Student: An arginine sits beside a cysteine in a loop of our target, Ferredoxin-1 from Vibrio, and an antibody Fv faces that loop.

The target is: MIHTVQIVPGDVQFEVTSGQTILSAVMSQNIAWPNRCRVGACGACLGKILQGDVSYDLEPVLSERERLEGWVFACLATPQSDIVLTLEG

The starting antibody is: VH: QVQLQQSGPGLVKPSQTLSLTCGISGDSITNGINILNWLRQSPSRGLEWLGRTVVYETIYNDYAVSMKSRITINPDTSRNQFSLQLNSVTPEDTAVYYCARDGYYPDTGRLGAFGVWGRGTLVTVSS VL: QSVLTQPPSASGTPGQRVTISCSGSSSNIGRLAVNWYQQVPGKPPKLLIYYDDRRPSGVSDRFSGSKSGTSASLAISGLQSEDEADYYCEALDSRLSEDVFGGGTKLTVL

How do they meet?

Tutor: That arginine, target Arg36, pairs with light-chain (LC) Asp99 and heavy-chain (HC) Asp102. Antibody residues always carry HC or LC here, unlabelled ones are the target's, and numbering is sequential along each chain. The structures and binding effects are all model predictions, so experiments might show something different. Each design is compared with the baseline, the best one so far.

Student: What does LC Ser94Tyr, in CDR-L3, do?

Tutor: It is predicted to improve binding greatly. Serine touches only Pro34, whereas tyrosine also reaches Ala32, and LC Leu32 gains contact with Ala44. The broad ring probably covers this nonpolar patch better. This becomes the baseline.

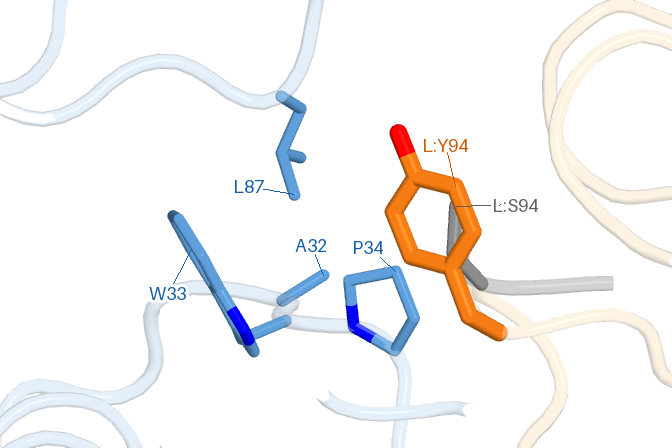
LC Ser94Tyr, with the old side chain gray, the new one orange, and target Ala32, Trp33, Pro34 and Leu87 blue. Throughout, dashed lines are the polar contacts of just the one model drawn; the text goes by what most predictions agree on, which may be fewer bonds.

Student: And LC Tyr94Arg at the same position?

Tutor: Predicted binding is much weaker. Arginine keeps Pro34 but gives up Ala32, and contacts with Ala41, Cys42 and Ala44 disappear elsewhere. New hydrogen bonds from HC Tyr60 to the target backbone apparently cannot compensate. LC Tyr94 stays.

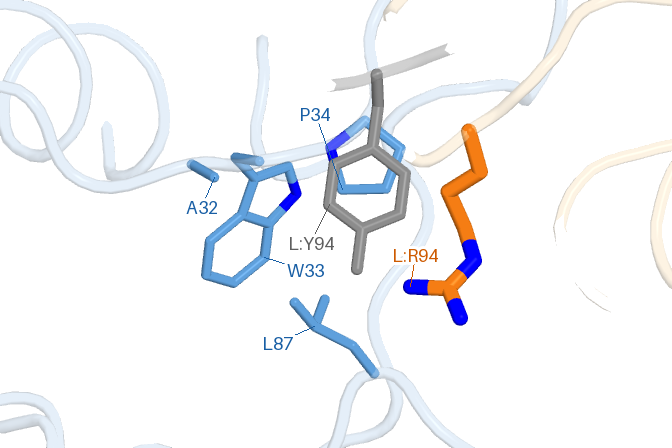
LC Tyr94Arg beside target Ala32, Trp33 and Pro34.

Student: What about LC Asp99Glu, also in CDR-L3?

Tutor: Predicted binding is stronger, and the change is kept. Either acid forms a salt bridge with Arg36. HC Leu111 gains Cys42, while Arg36 loses its bridge to HC Asp102 and its contact with LC Leu92, so the contacts don't clearly explain the gain.

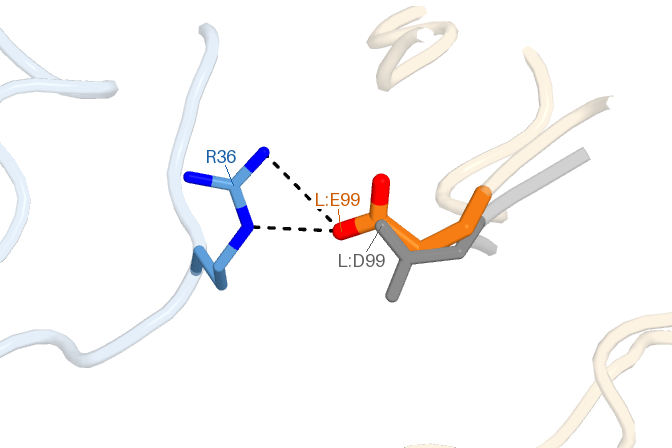
LC Asp99Glu with target Arg36.

Student: How do HC Tyr56Phe and HC Tyr60Ile fare together in CDR-H2?

Tutor: The pair is predicted to improve binding and joins the baseline. Phenylalanine keeps Val39 and adds Leu58, while isoleucine lies against Arg38 as tyrosine does. A ring without a hydroxyl may suit the greasy valine and leucine, but neither change can be credited alone.

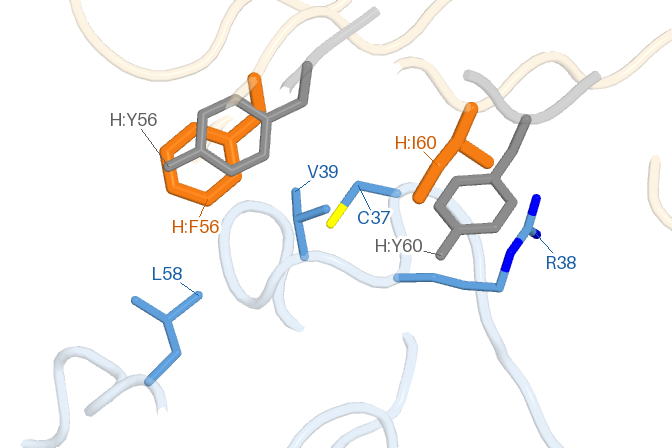
HC Tyr56Phe and HC Tyr60Ile with target Cys37, Arg38, Val39 and Leu58.

Student: What does LC Tyr94Arg do on this baseline?

Tutor: It is again predicted to impair binding severely. Tyrosine now spans Ala32, Trp33 and Pro34, and arginine holds only the proline. Contacts with Leu58 and Ala44 also go. A long, charged chain seems a poor substitute for the ring.

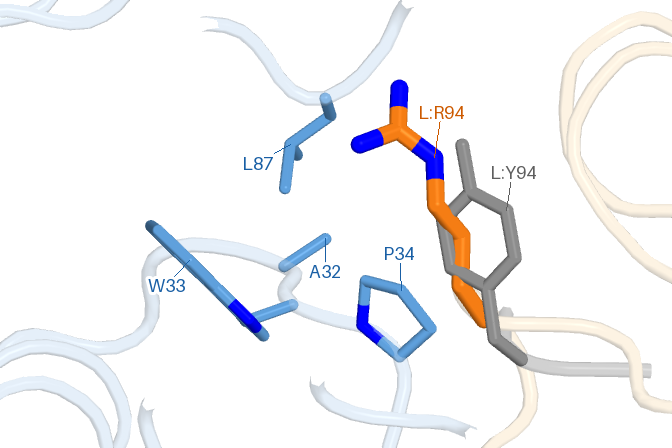
LC Tyr94Arg near target Ala32, Trp33, Pro34 and Leu87.

Student: And going back with LC Glu99Asp?

Tutor: Predicted binding is about the same, and the Arg36 salt bridge persists. Glutamate remains in the baseline, though its earlier advantage doesn't show in this setting.

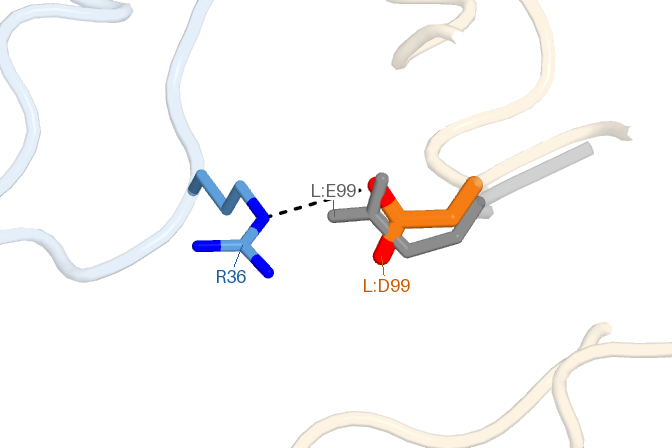
LC Glu99Asp beside target Arg36.

Student: What about the reversal LC Tyr94Ser?

Tutor: That is predicted to impair binding. Serine retains Pro34 but loses Ala32 and Trp33, and LC Leu32 leaves Ala44. This supports the idea that covering the patch matters, and tyrosine stays.

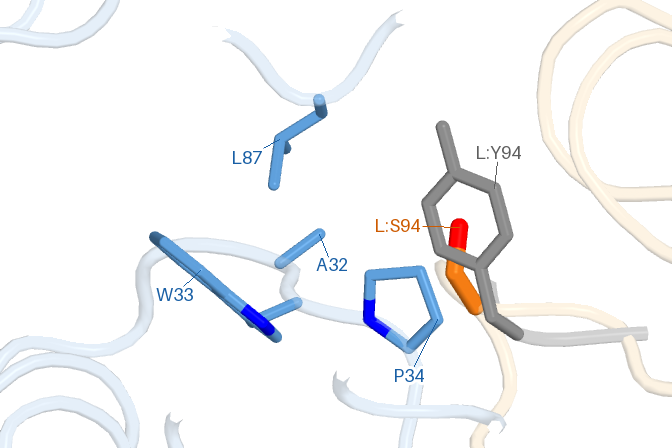
LC Tyr94Ser with target Ala32, Trp33 and Pro34.

Student: Suppose HC Ile33Leu in CDR-H1 comes with HC Arg110Ala in CDR-H3?

Tutor: Predicted binding is far weaker, and the antibody cannot be placed reliably. In the baseline, HC Ile33 rests on Val39 and Ala41. HC Arg110 lies against Cys42 and Phe73, hydrogen-bonds to the Val61 backbone and pairs with Glu66. Alanine lacks that reach and charge, a plausible cause, but the leucine may contribute.

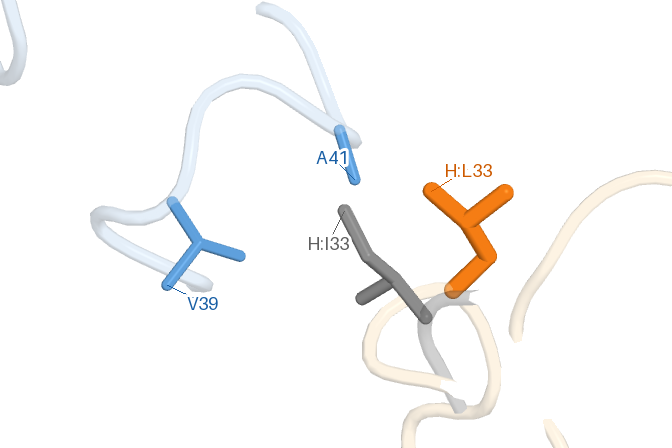
HC Ile33Leu, overlaid on the baseline pose, with target Val39 and Ala41.

Student: What happens with LC Glu99Lys?

Tutor: It is predicted to impair binding greatly. The Arg36 bridge is gone, lysine finds no stable partner, and the antibody sits differently. Repulsion between two positive charges is a likely reason.

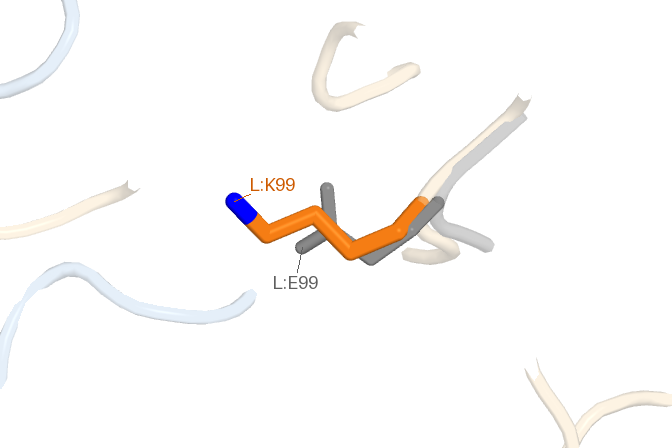
LC Glu99Lys, with the baseline antibody overlaid on the variant's pose and no target residue near enough to draw.

Student: And LC Glu99Tyr?

Tutor: Here too, predicted binding is much weaker. Tyrosine leans on Arg36 and hydrogen-bonds to it, and HC Arg52 gains a bond to its backbone, while HC Phe56 loses Leu58. Neutral contact apparently cannot replace the charge pair.

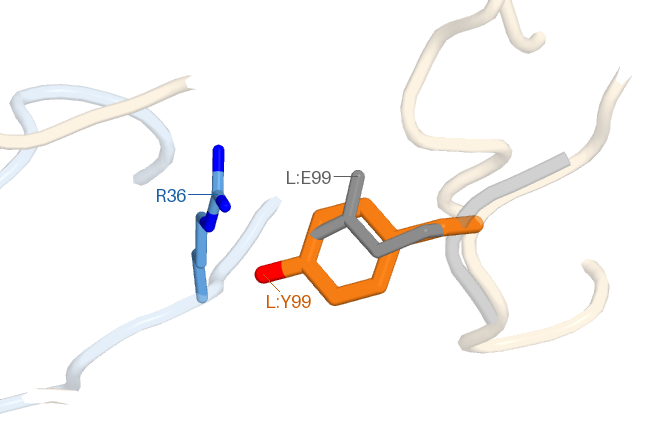
LC Glu99Tyr next to target Arg36.

Student: How does LC Arg31Tyr, in CDR-L1, fare?

Tutor: Predicted binding is essentially unchanged. Arginine only grazes Leu87, whereas tyrosine settles against Pro34 and Leu87 and hydrogen-bonds to the Leu46 backbone. Those extra contacts bring no evident benefit, so the change is not kept.

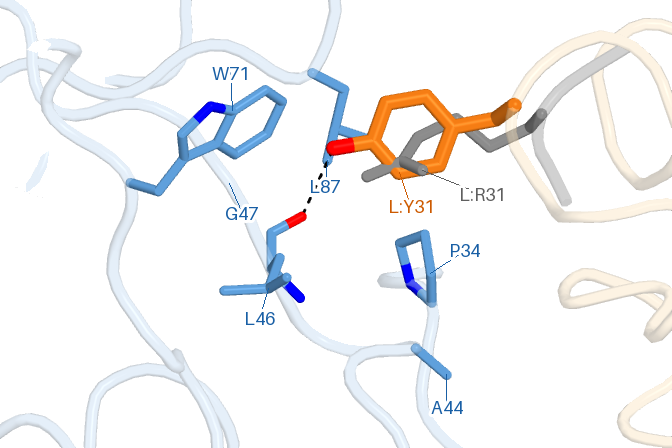
LC Arg31Tyr with target residues including Pro34, Leu46 and Leu87.

Student: What about LC Tyr51Ile in CDR-L2?

Tutor: It leaves predicted binding about level. Tyrosine's hydrogen bond to the Cys42 backbone goes, and isoleucine makes no lasting contact, so that bond looks dispensable. The baseline stands.

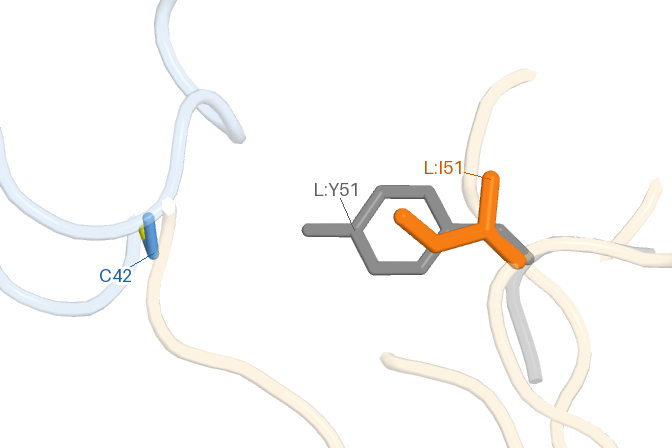
LC Tyr51Ile beside target Cys42.

Student: And HC Arg110Lys together with LC Tyr94Thr?

Tutor: This design is predicted to impair binding sharply. Lysine keeps Cys42 and the Glu66 bridge and adds Gly43, but loses Phe73 and the Val61 bond. Threonine still touches Ala32, Trp33 and Pro34, while contacts with Leu58 and Ala44 vanish elsewhere. Arginine's flat, hydrogen-bonding tip may matter, or tyrosine's ring, or both.

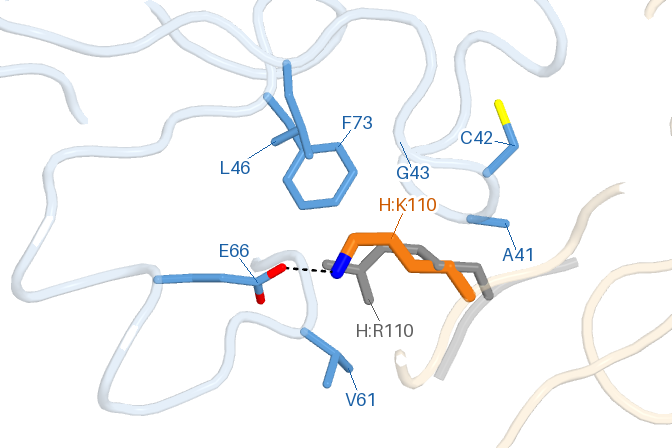
HC Arg110Lys with target residues including Cys42, Gly43, Val61, Glu66 and Phe73.

Student: What does LC Glu99Arg do?

Tutor: Predicted binding is far weaker, with no trustworthy arrangement to inspect. As with lysine here, a positive residue replaces the acidic partner of Arg36 and presumably repels it.

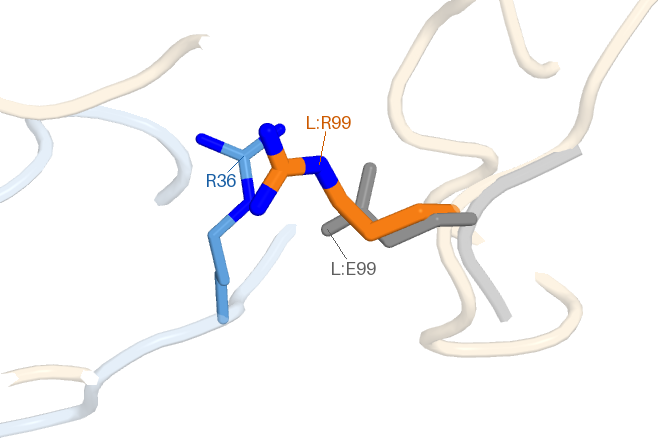
LC Glu99Arg, overlaid on the baseline pose, with target Arg36.

Student: How about HC Arg110Pro with LC Tyr94Ser?

Tutor: Together they are predicted to impair binding greatly, and the new contacts are too uncertain to describe. Proline cannot supply arginine's bonds to Val61 and Glu66 and may distort the loop. Serine is already unfavorable alone, so both could contribute.

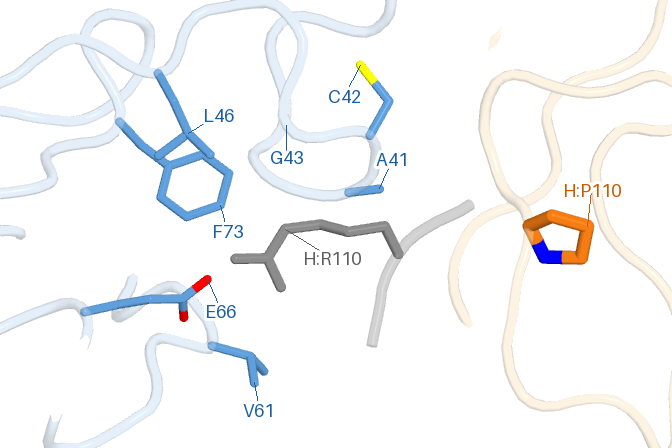
HC Arg110Pro, overlaid on the baseline pose, near target Cys42, Val61, Glu66 and Phe73.

Student: What comes of LC Leu32Tyr in CDR-L1?

Tutor: Much weaker predicted binding. Leucine touches Pro34 and Ala44. Tyrosine keeps Ala44 and bonds to its backbone, but loses Pro34. LC Tyr94 also loses Ala32, HC Arg52 stops resting on Arg36, and LC Tyr51 drops its Cys42 bond. The ring may be too bulky here.

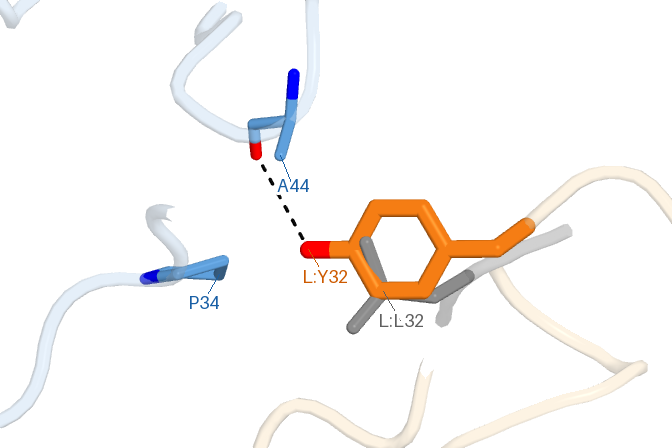
LC Leu32Tyr with target Pro34 and Ala44.

Student: And LC Leu32Ile?

Tutor: Predicted binding hardly moves. Isoleucine keeps Pro34 but not Ala44, and the LC Tyr51 bond and the LC Leu92 contact with Arg36 lapse. A similarly sized nonpolar residue seems tolerated, though leucine stays.

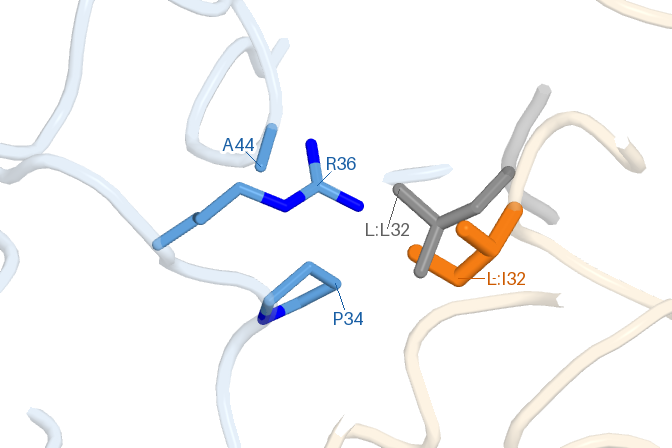
LC Leu32Ile with target Pro34, Arg36 and Ala44.

Student: What about HC Ile60Val with LC Glu99Leu?

Tutor: The combination is predicted to impair binding severely. Valine merely brushes Cys37, Arg38 and Val39, where isoleucine sits against Arg38. Leucine touches Arg36 but cannot form a salt bridge. Losing the acid fits the other results at LC position 99, although valine's share is unknown.

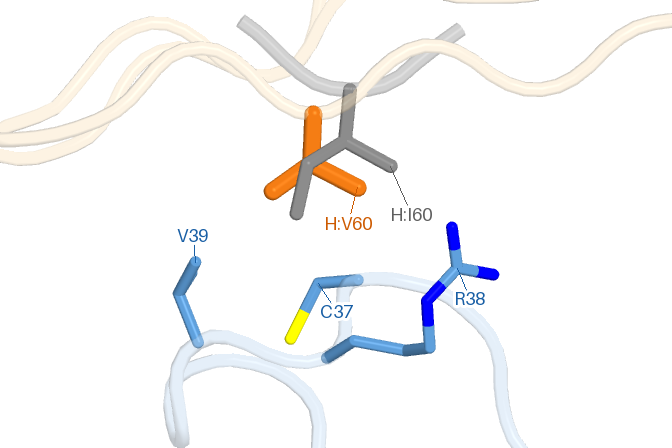
HC Ile60Val near target Cys37, Arg38 and Val39.

Student: Which design comes out best overall?

Tutor: The one carrying LC Ser94Tyr, LC Asp99Glu, HC Tyr56Phe and HC Tyr60Ile. Its predicted binding is far stronger than the starting antibody's, and its interface is modelled with confidence.

Its sequence is: VH: QVQLQQSGPGLVKPSQTLSLTCGISGDSITNGINILNWLRQSPSRGLEWLGRTVVFETIINDYAVSMKSRITINPDTSRNQFSLQLNSVTPEDTAVYYCARDGYYPDTGRLGAFGVWGRGTLVTVSS VL: QSVLTQPPSASGTPGQRVTISCSGSSSNIGRLAVNWYQQVPGKPPKLLIYYDDRRPSGVSDRFSGSKSGTSASLAISGLQSEDEADYYCEALDYRLSEEVFGGGTKLTVL

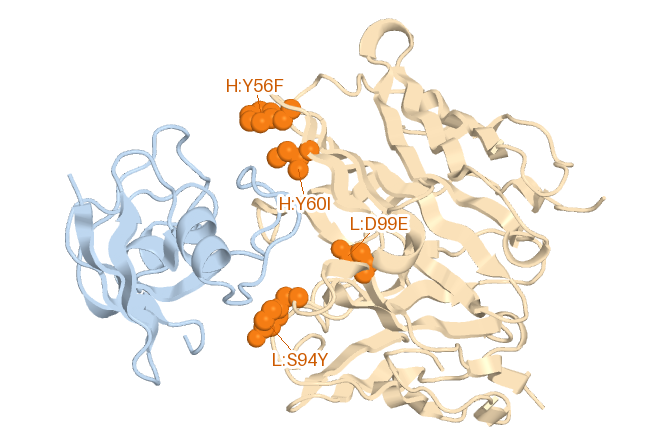
The whole final complex, with the target pale blue, the antibody pale orange and the changed side chains as orange spheres.

Student: So what does this target want from a binder?

Tutor: The predictions favor an acid at LC position 99, either glutamate or aspartate, to pair with Arg36. They favor tyrosine at LC position 94 across Ala32, Trp33 and Pro34, and a medium-sized nonpolar residue at LC position 32. HC Phe56 and HC Ile60 are favored as a pair, against Val39, Leu58 and Arg38. HC Arg110, reaching Val61, Glu66 and Phe73, looks worth keeping, though that evidence comes only from combined changes. LC positions 31 and 51 appear more forgiving. The choices to avoid are positive or neutral residues at LC position 99, arginine or serine at LC position 94, and tyrosine at LC position 32.